A binder for this OsmC family protein from Cyanophyceae faces a mixed surface, where helices and loops present oily side chains among polar groups. Covering the oily parts is favorable, but any polar group buried along with them loses its water and needs a new partner. All structures and outcomes here are computational predictions, with no experimental measurements behind them.

The target sequence is: MDQRLFQFRLRSSHPAPERATGDLVVEFLTPEGQWESQQLSLTMPGFRLYLISLLLCQHTYLVANARERQLPLERVEASFEVTTSSTWIVERVEGDFRMGLDPAASAEERDRVDAEAIAWMQERMTHCPISRNLPEGVPKQIGLRLAEA

The starting binder, an 83-residue minibinder, is: MEEIGEIVDARAYRDDDGYIVIEVEDADGDEYEFEFDPRRNSRTGLNIFLAALAALAFQTGNPELQERFLDFLEDVFDLYDSQ

Structure prediction before any mutation:
């Protein structure tokens, strides 16, 4: 079985007080082994845009839920992989999201980011609208953790 | 897909003929309309189309737009399922 692998990574900032998404960069690993920054447009390769939208949908769900819980999320870094058949049917989605907390956050704010909050956000990321509407049975593995200080 | 400026709003409804109508507004005040016939197009095809719009909206980083667009996506799939 000839599978295809598409690899992306993401970084973003979320400066206080609004925690809006800033400095968002998505990179794609080219066949030549180089990470290429992606400028999103409707004229880019359509399947690549589709895969990037999965990543961004999960990222947006993470950021929105963190804002709802008033978490001191300042940075996100992610690795994202999609495995497809030779005919570009999505067969597996894997993501690893790492949260960087605001170094100026109080102990009380930092304590909001506990194991229950992380598990709650991780579960919701699997249900972002674009991911939720992948074909039935597609495995999705989405990891979420605090970045090493 | 039609060239669209920076997206600032999107909405959907089912028209009298059963089509899902998707309306998109860009930052210049231009409005775009797309019609989706759920009898001719699959849920996966709809997801792919919506994903392209979503990527453009999500990349803006605007939290109000992101929240509105997440709701819009759910609304479109709800319309698809109500056929």
């Amino acid at each position: 079985m000839d599978q295809r692998l598409f690899q992306f990574r993401l970084r973003s900032s979320h400066p206080a007080p609004e925690r809006a998404t800033g400095d968002l960069v998505v990179e794609f690993l080219t066949p030549e082994g180089q990470w290429e920054s992606q400028q999103l447009s409707l004229t880019m390769p359509g399947f690549r845009l589709y895969l990037i939208s999965l990543l961004l949908c999960q990222h947006t769900y993470l950021v929105a839920n963190a804002r709802e819980r008033q978490l001191p999320l300042e940075r996100v870094e992610a690795s994202f992989e999609v495995t497809t058949s030779s005919t570009w049917i999505v067969e597996r989605v894997e993501g690893d999201f790492r949260m960087g907390l605001d170094p100026a956050a109080s102990a009380e704010e930092r304590d909001r980011v506990d194991a229950e909050a992380i598990a709650w956000m991780q579960e919701r990321m699997t249900h972002c609208p674009i991911s939720r509407n992948l074909p039935e049975g597609v495995p999705k593995q989405i990891g979420l953790r605090l970045a090493e200080a | 897909m039609e060239e669209i400026g920076e997206i600032v709003d999107a909405r959907a409804y089912r028209d009298d003929d059963g089509y899902i109508v998707i309306e998109v507004e860009d930052a210049d005040g231009d409005e775009y309309e797309f019609e989706f016939d759920p009898r001719r197009n699959s849920r996966t095809g709809l997801n792919i189309f919506l994903a392209a719009l979503a990527a453009l909206a999500f990349q803006t980083g605007n939290p109000e737009l992101q929240e509105r667009f997440l709701d819009f996506l759910e609304d479109v799939f709800d319309l698809y399922d109500s056929q």

The binder meets the site with two helices, the turn between them and its N-terminal loop. Each candidate is made from, and compared with, the baseline: the best design so far. Edits always refer to the binder.

What does N47L do in the first helix? Binder N47 rests against target I130 and N133 and hydrogen-bonds to their backbone. The candidate ranks lower. Leucine still touches both and reaches target Y50, while binder A51 loses contact with I130. Leucine's side chain cannot form hydrogen bonds, and the added nonpolar contact probably fails to repay their loss.

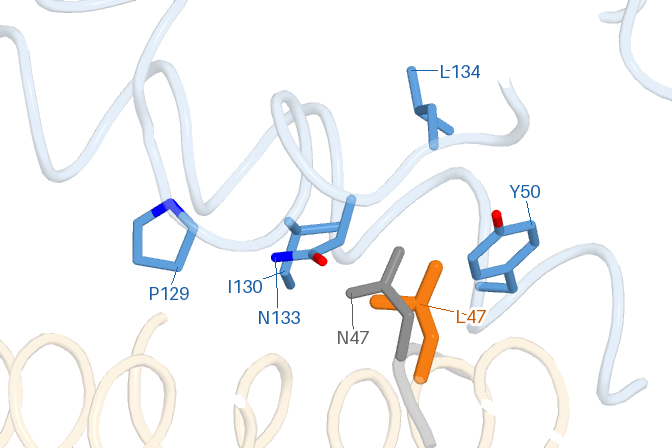
N47L is shown with the old side chain in gray, the new one in orange, and target residues, including Y50, I130 and N133, in blue. Here and below, any dashes link polar atoms that lie close in one sampled model; the text counts only contacts that most of the models share.

How do E3A, I48V and G61A fare together? Binder E3 grazes target T43, I48 lies against target Y50, and G61, in the turn, shares a backbone hydrogen bond with target T21. The modelled interface deteriorates sharply. A3 has no lasting contact, V48 keeps Y50, and A61 only brushes target A20 and T21, without the bond. The turn may need glycine's flexibility, though no edit is isolated.

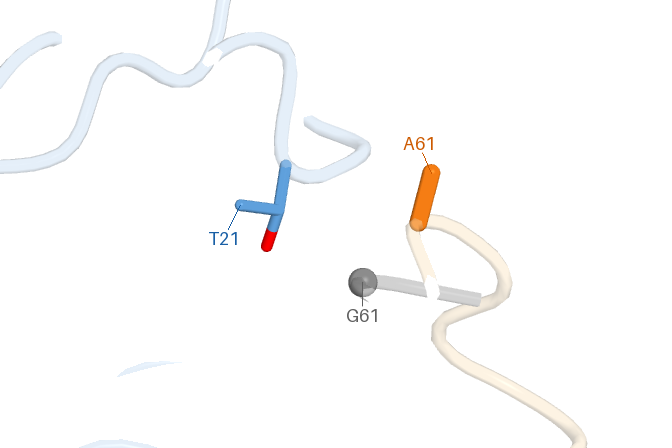
G61A is shown beside target T21.

What follows from combining F58Y, E74G and F77W? In the first helix, binder F58 covers target L56, C57 and T60; in the second, E74 touches target P129 and F77 touches target N133. By the model, this candidate is far less likely to bind, and it has no reliable placement. A buried hydroxyl, a helix loosened by glycine or an oversized ring could each be responsible.

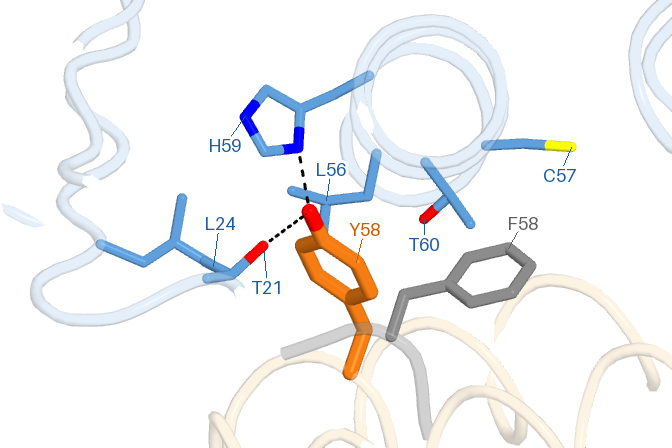
F58Y is shown with target residues including L56, C57 and T60.

And A51D with P63A and L73F? Binder A51 sits against target Y50 and I130, P63 against target A20 and R67, and L73 against target P129 and I130. The combination ranks far lower. The model cannot settle on a complex, so new contacts are unknown. Charge and bulk both arrive near I130, a plausible difficulty, but losing the proline may also matter.

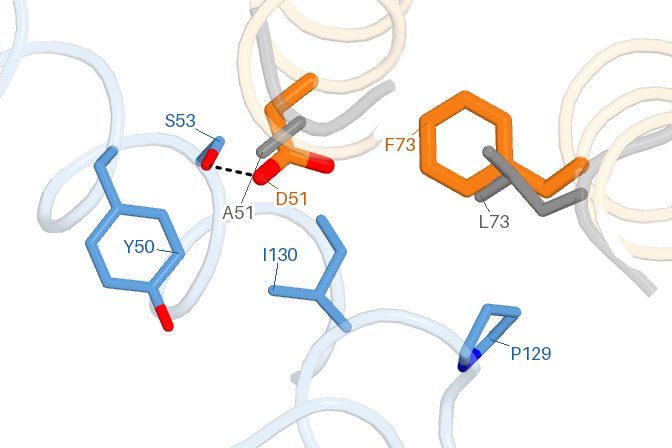
A51D and L73F are shown with target Y50, S53, P129 and I130.

What happens with G5T in the N-terminal loop? Binder G5 makes no consistent contact with the target. This candidate ranks higher and becomes the baseline. Threonine itself only skims target L40 and S41, but binder E3 now touches and hydrogen-bonds to S41, and I4 gains a backbone hydrogen bond with target L42. Threonine favors an extended backbone, so it probably steadies its neighbors alongside the target loop.

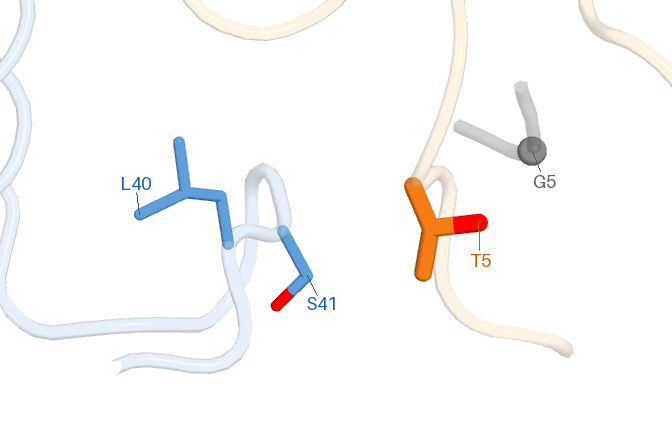
G5T is shown near target L40 and S41, with the old binder laid onto the new pose.

What about I4E, next door? Binder I4 meets target L42 through both packing and that backbone bond. The result is a much lower rank. Glutamate barely reaches target L40, the L42 contacts vanish, and binder E3 lets go of target S41. A charged group is a poor partner for leucine, which may explain why the neighboring contact fails too.

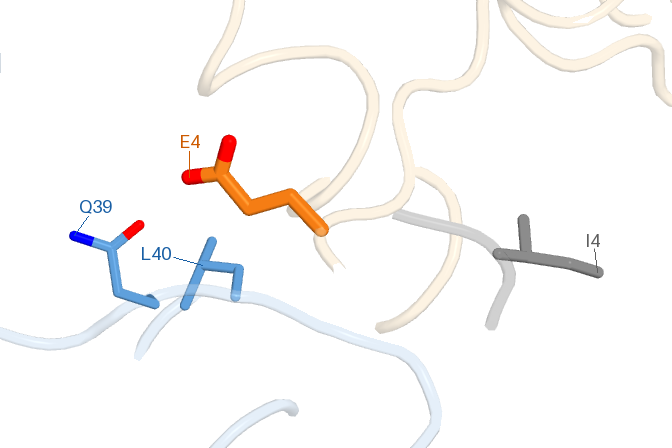
I4E is shown near target Q39 and L40, with the old binder laid onto the new pose.

How does A51I compare? The methyl group of binder A51 touches target Y50 and I130. The candidate is much less likely to bind, by the model, and no dependable pose emerges. Isoleucine is nonpolar like alanine, so the likely problem is room: a branched side chain could hold the helix away from the target.

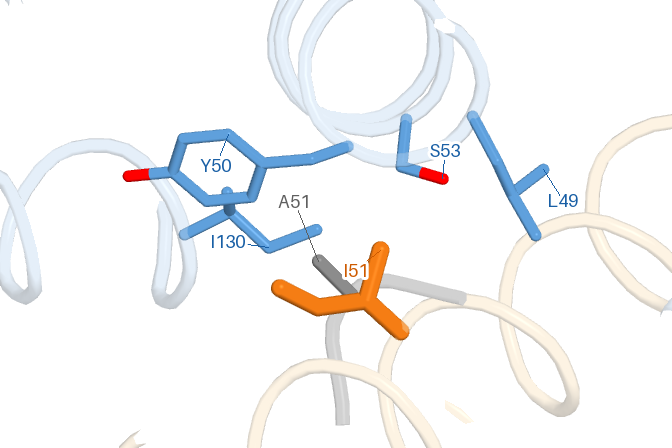
A51I is shown among target L49, Y50, S53 and I130.

What is the effect of L56A? Binder L56, in the first helix, leans on target L40, S41 and L42. The modelled interface deteriorates greatly. Alanine keeps none of these contacts. Despite some gains elsewhere, binder E3 and I4 lose hydrogen bonds to the same loop, and A55 leaves target S53. The leucine seems to fill a space that supports the surrounding contacts.

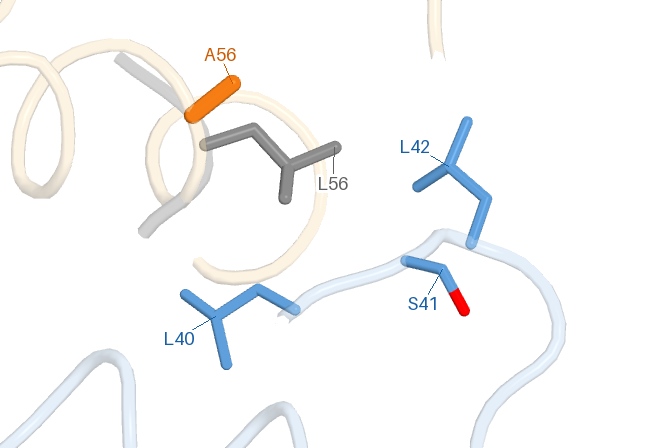
L56A is shown opposite target L40, S41 and L42.

Where do E3D, T44Y and N47L lead as a set? Binder E3 hydrogen-bonds to target S41 and T43, T44 in the first helix hardly touches target P135, and N47 bonds to the backbone of target I130 and N133. They lead to a lower rank. D3 keeps both bonds and Y44 packs against target Y50 and P135, but L47 gives up its bonds, and binder G61 loses its link to target T21. N47L, unfavorable alone, is the likeliest cause.

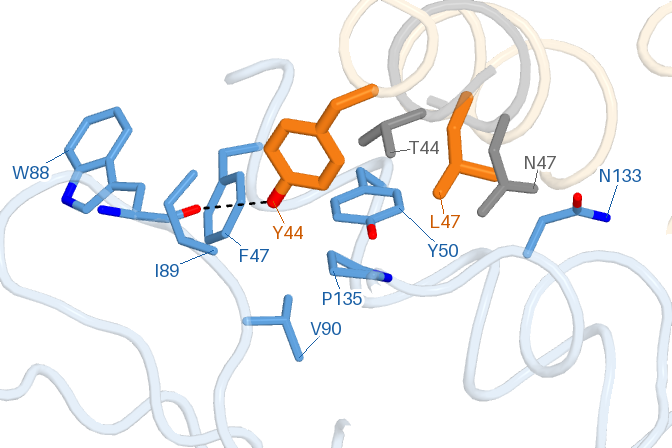
N47L and T44Y are shown with target residues including Y50, W88, N133 and P135.

What does L73A change in the second helix? Binder L73 spans target P129 and I130. By the model, binding becomes far less likely. Alanine retains P129 but falls short of I130, and a new hydrogen bond from binder N47 to target Y50 does not compensate. The shorter side chain probably leaves a gap over this nonpolar patch.

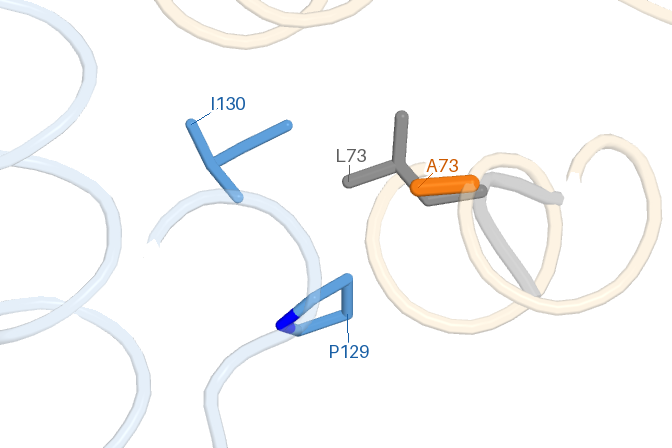
L73A is shown beside target P129 and I130.

How does the interface respond to F58L? The ring of binder F58 lies on target L56, C57 and T60. The candidate ranks below the baseline. Leucine touches the same residues, while binder L70 loses target T60 and binder A54 and A55 gain contacts. These shifts do not clearly explain the result, though a flat ring may cover this helical surface more fully.

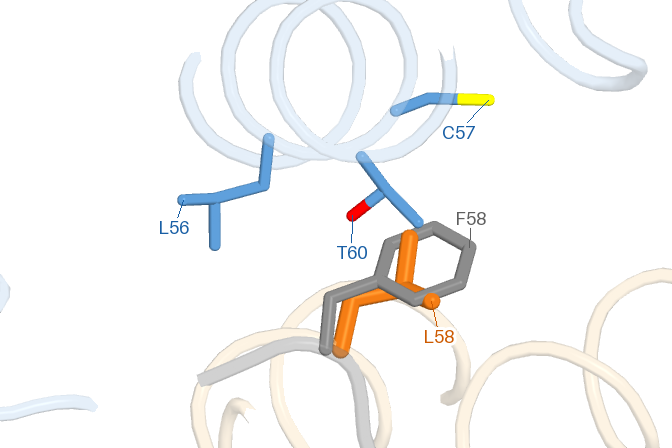
F58L is shown against target L56, C57 and T60.

What does A51D do by itself? It replaces the binder alanine that rests on target Y50 and I130. The rank falls steeply, and the model finds no convincing pose. Aspartate is larger than alanine and costly to remove from water. Together with A51I, this suggests a space too tight for larger side chains, whether charged or oily.

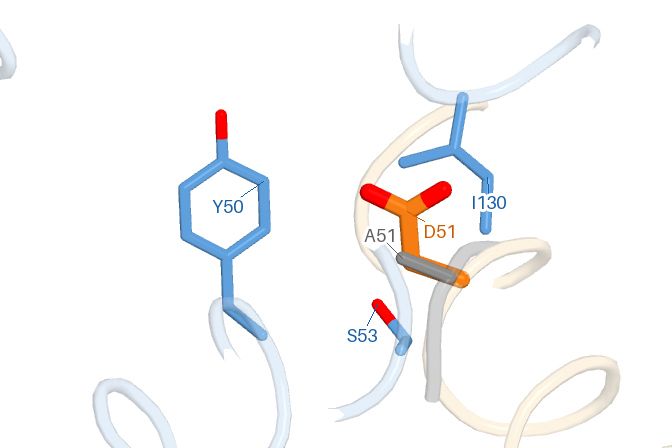
A51D is shown with target Y50, S53 and I130.

What comes of E3D and T44Y alongside A51G? Binder E3 bonds to target S41 and T43, T44 grazes target P135, and A51 touches target Y50 and I130. The modelled interface improves, and all three edits join G5T in the baseline.

D3 preserves the bonds to S41 and T43. Y44 packs against target Y50, I89 and P135 and hydrogen-bonds to the backbone of target W88 and V90. The backbone of G51 bonds to target S53, while binder N47 gains a bond to Y50 and binder A54 reaches I130. Removing the methyl may let the helix settle closer, with tyrosine extending the interface, but no edit can take sole credit.

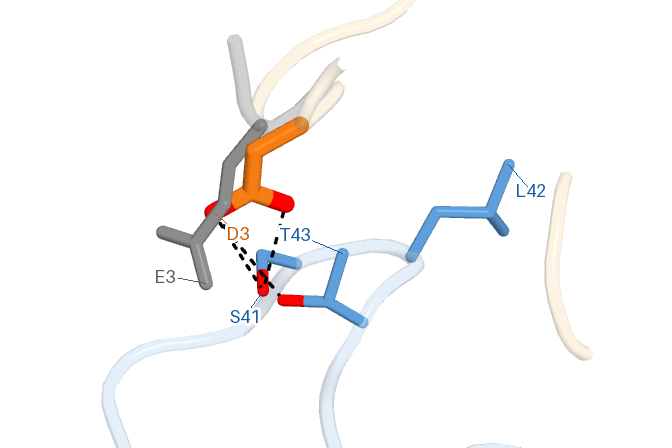
E3D is shown alongside target S41, L42 and T43.

How do M1S, Q59A and Q66S perform? Binder M1 has no stable contact in this baseline, Q59 touches target L40 and bonds to its backbone, and Q66 rests on target T60. The candidate ranks much lower. S1 remains free, A59 merely brushes target L24, L40 and L56, and S66 scarcely meets T60. Binder D3 also loses its hold on target S41 and T43. Losing the Q59 bond may loosen that region, although the edits are not separated.

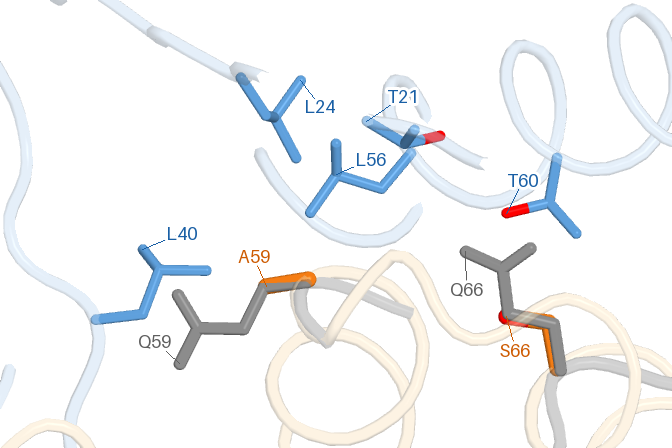
Q59A and Q66S are shown with target residues including L24, L40 and T60.

What if Q66S comes with R40E and E67K? Binder Q66 touches target T60, whereas binder R40 and E67 make no regular target contact. The rank is essentially unchanged, and the baseline stays. Both reversed charges remain clear of the target, S66 barely meets T60, and binder A54 loses target I130. Q66S thus seems tolerable, pointing to Q59A or M1S in the previous candidate.

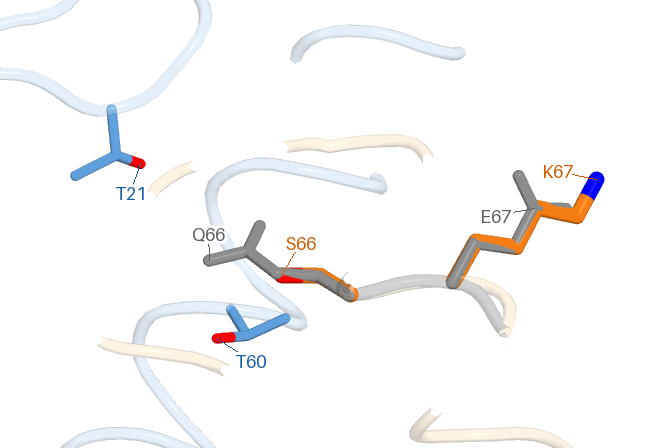
Q66S and E67K are shown with target T21 and T60.

What does L56P bring? Binder L56 packs against target L40, S41 and L42. The model rates the candidate far less likely to bind. Proline only grazes L40, and binder D3 and I4 lose their hydrogen bonds to that loop. As with alanine, the missing leucine bulk probably matters, and proline may also distort the helix.

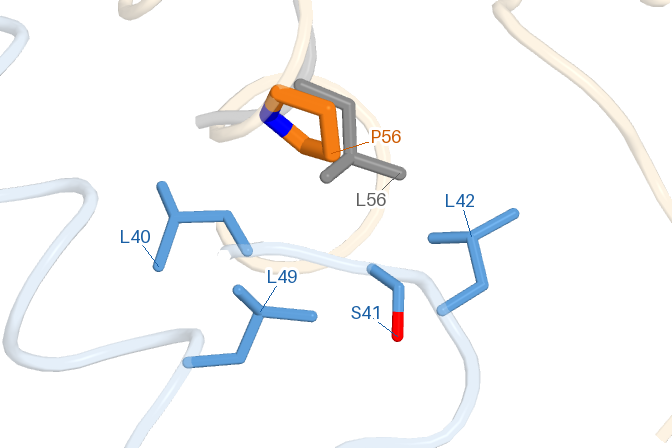
L56P is shown near target L40, S41, L42 and L49.

The best design overall carries E3D, G5T, T44Y and A51G. It ranks far higher than the start, and the model is confident of its interface.

Its sequence is: MEDITEIVDARAYRDDDGYIVIEVEDADGDEYEFEFDPRRNSRYGLNIFLGALAALAFQTGNPELQERFLDFLEDVFDLYDSQ

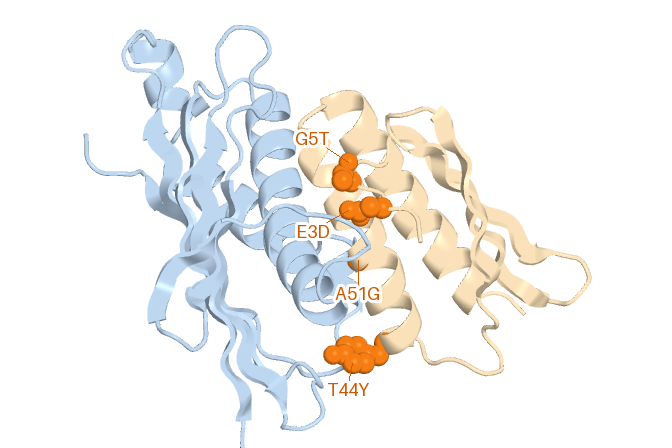
The final complex is shown with the target in pale blue, the binder in pale orange, and side chains that differ from the start as orange spheres.

For this target, the predictions favor substantial nonpolar side chains at selected binder positions: I4 and L56 against the target's L40 to L42 loop, aromatic F58 on the helix bearing target C57 and T60, and L73 over target P129 and I130. They also favor partners for the target's backbone, especially binder N47 at target I130 and N133, and probably binder Q59 at target L40, Y44 at target W88 and V90, and G61 at target T21. Binder T5 appears to steady the N-terminal loop, where an acidic residue at position 3 bonds to target S41 and T43.

Binder position 51 is best kept tiny, as alanine or, with the accompanying edits, glycine. The predictions argue against bulk or charge there, glutamate at 4, leucine at 47, proline at 56, and shrinking the side chains at 56, 58 or 73.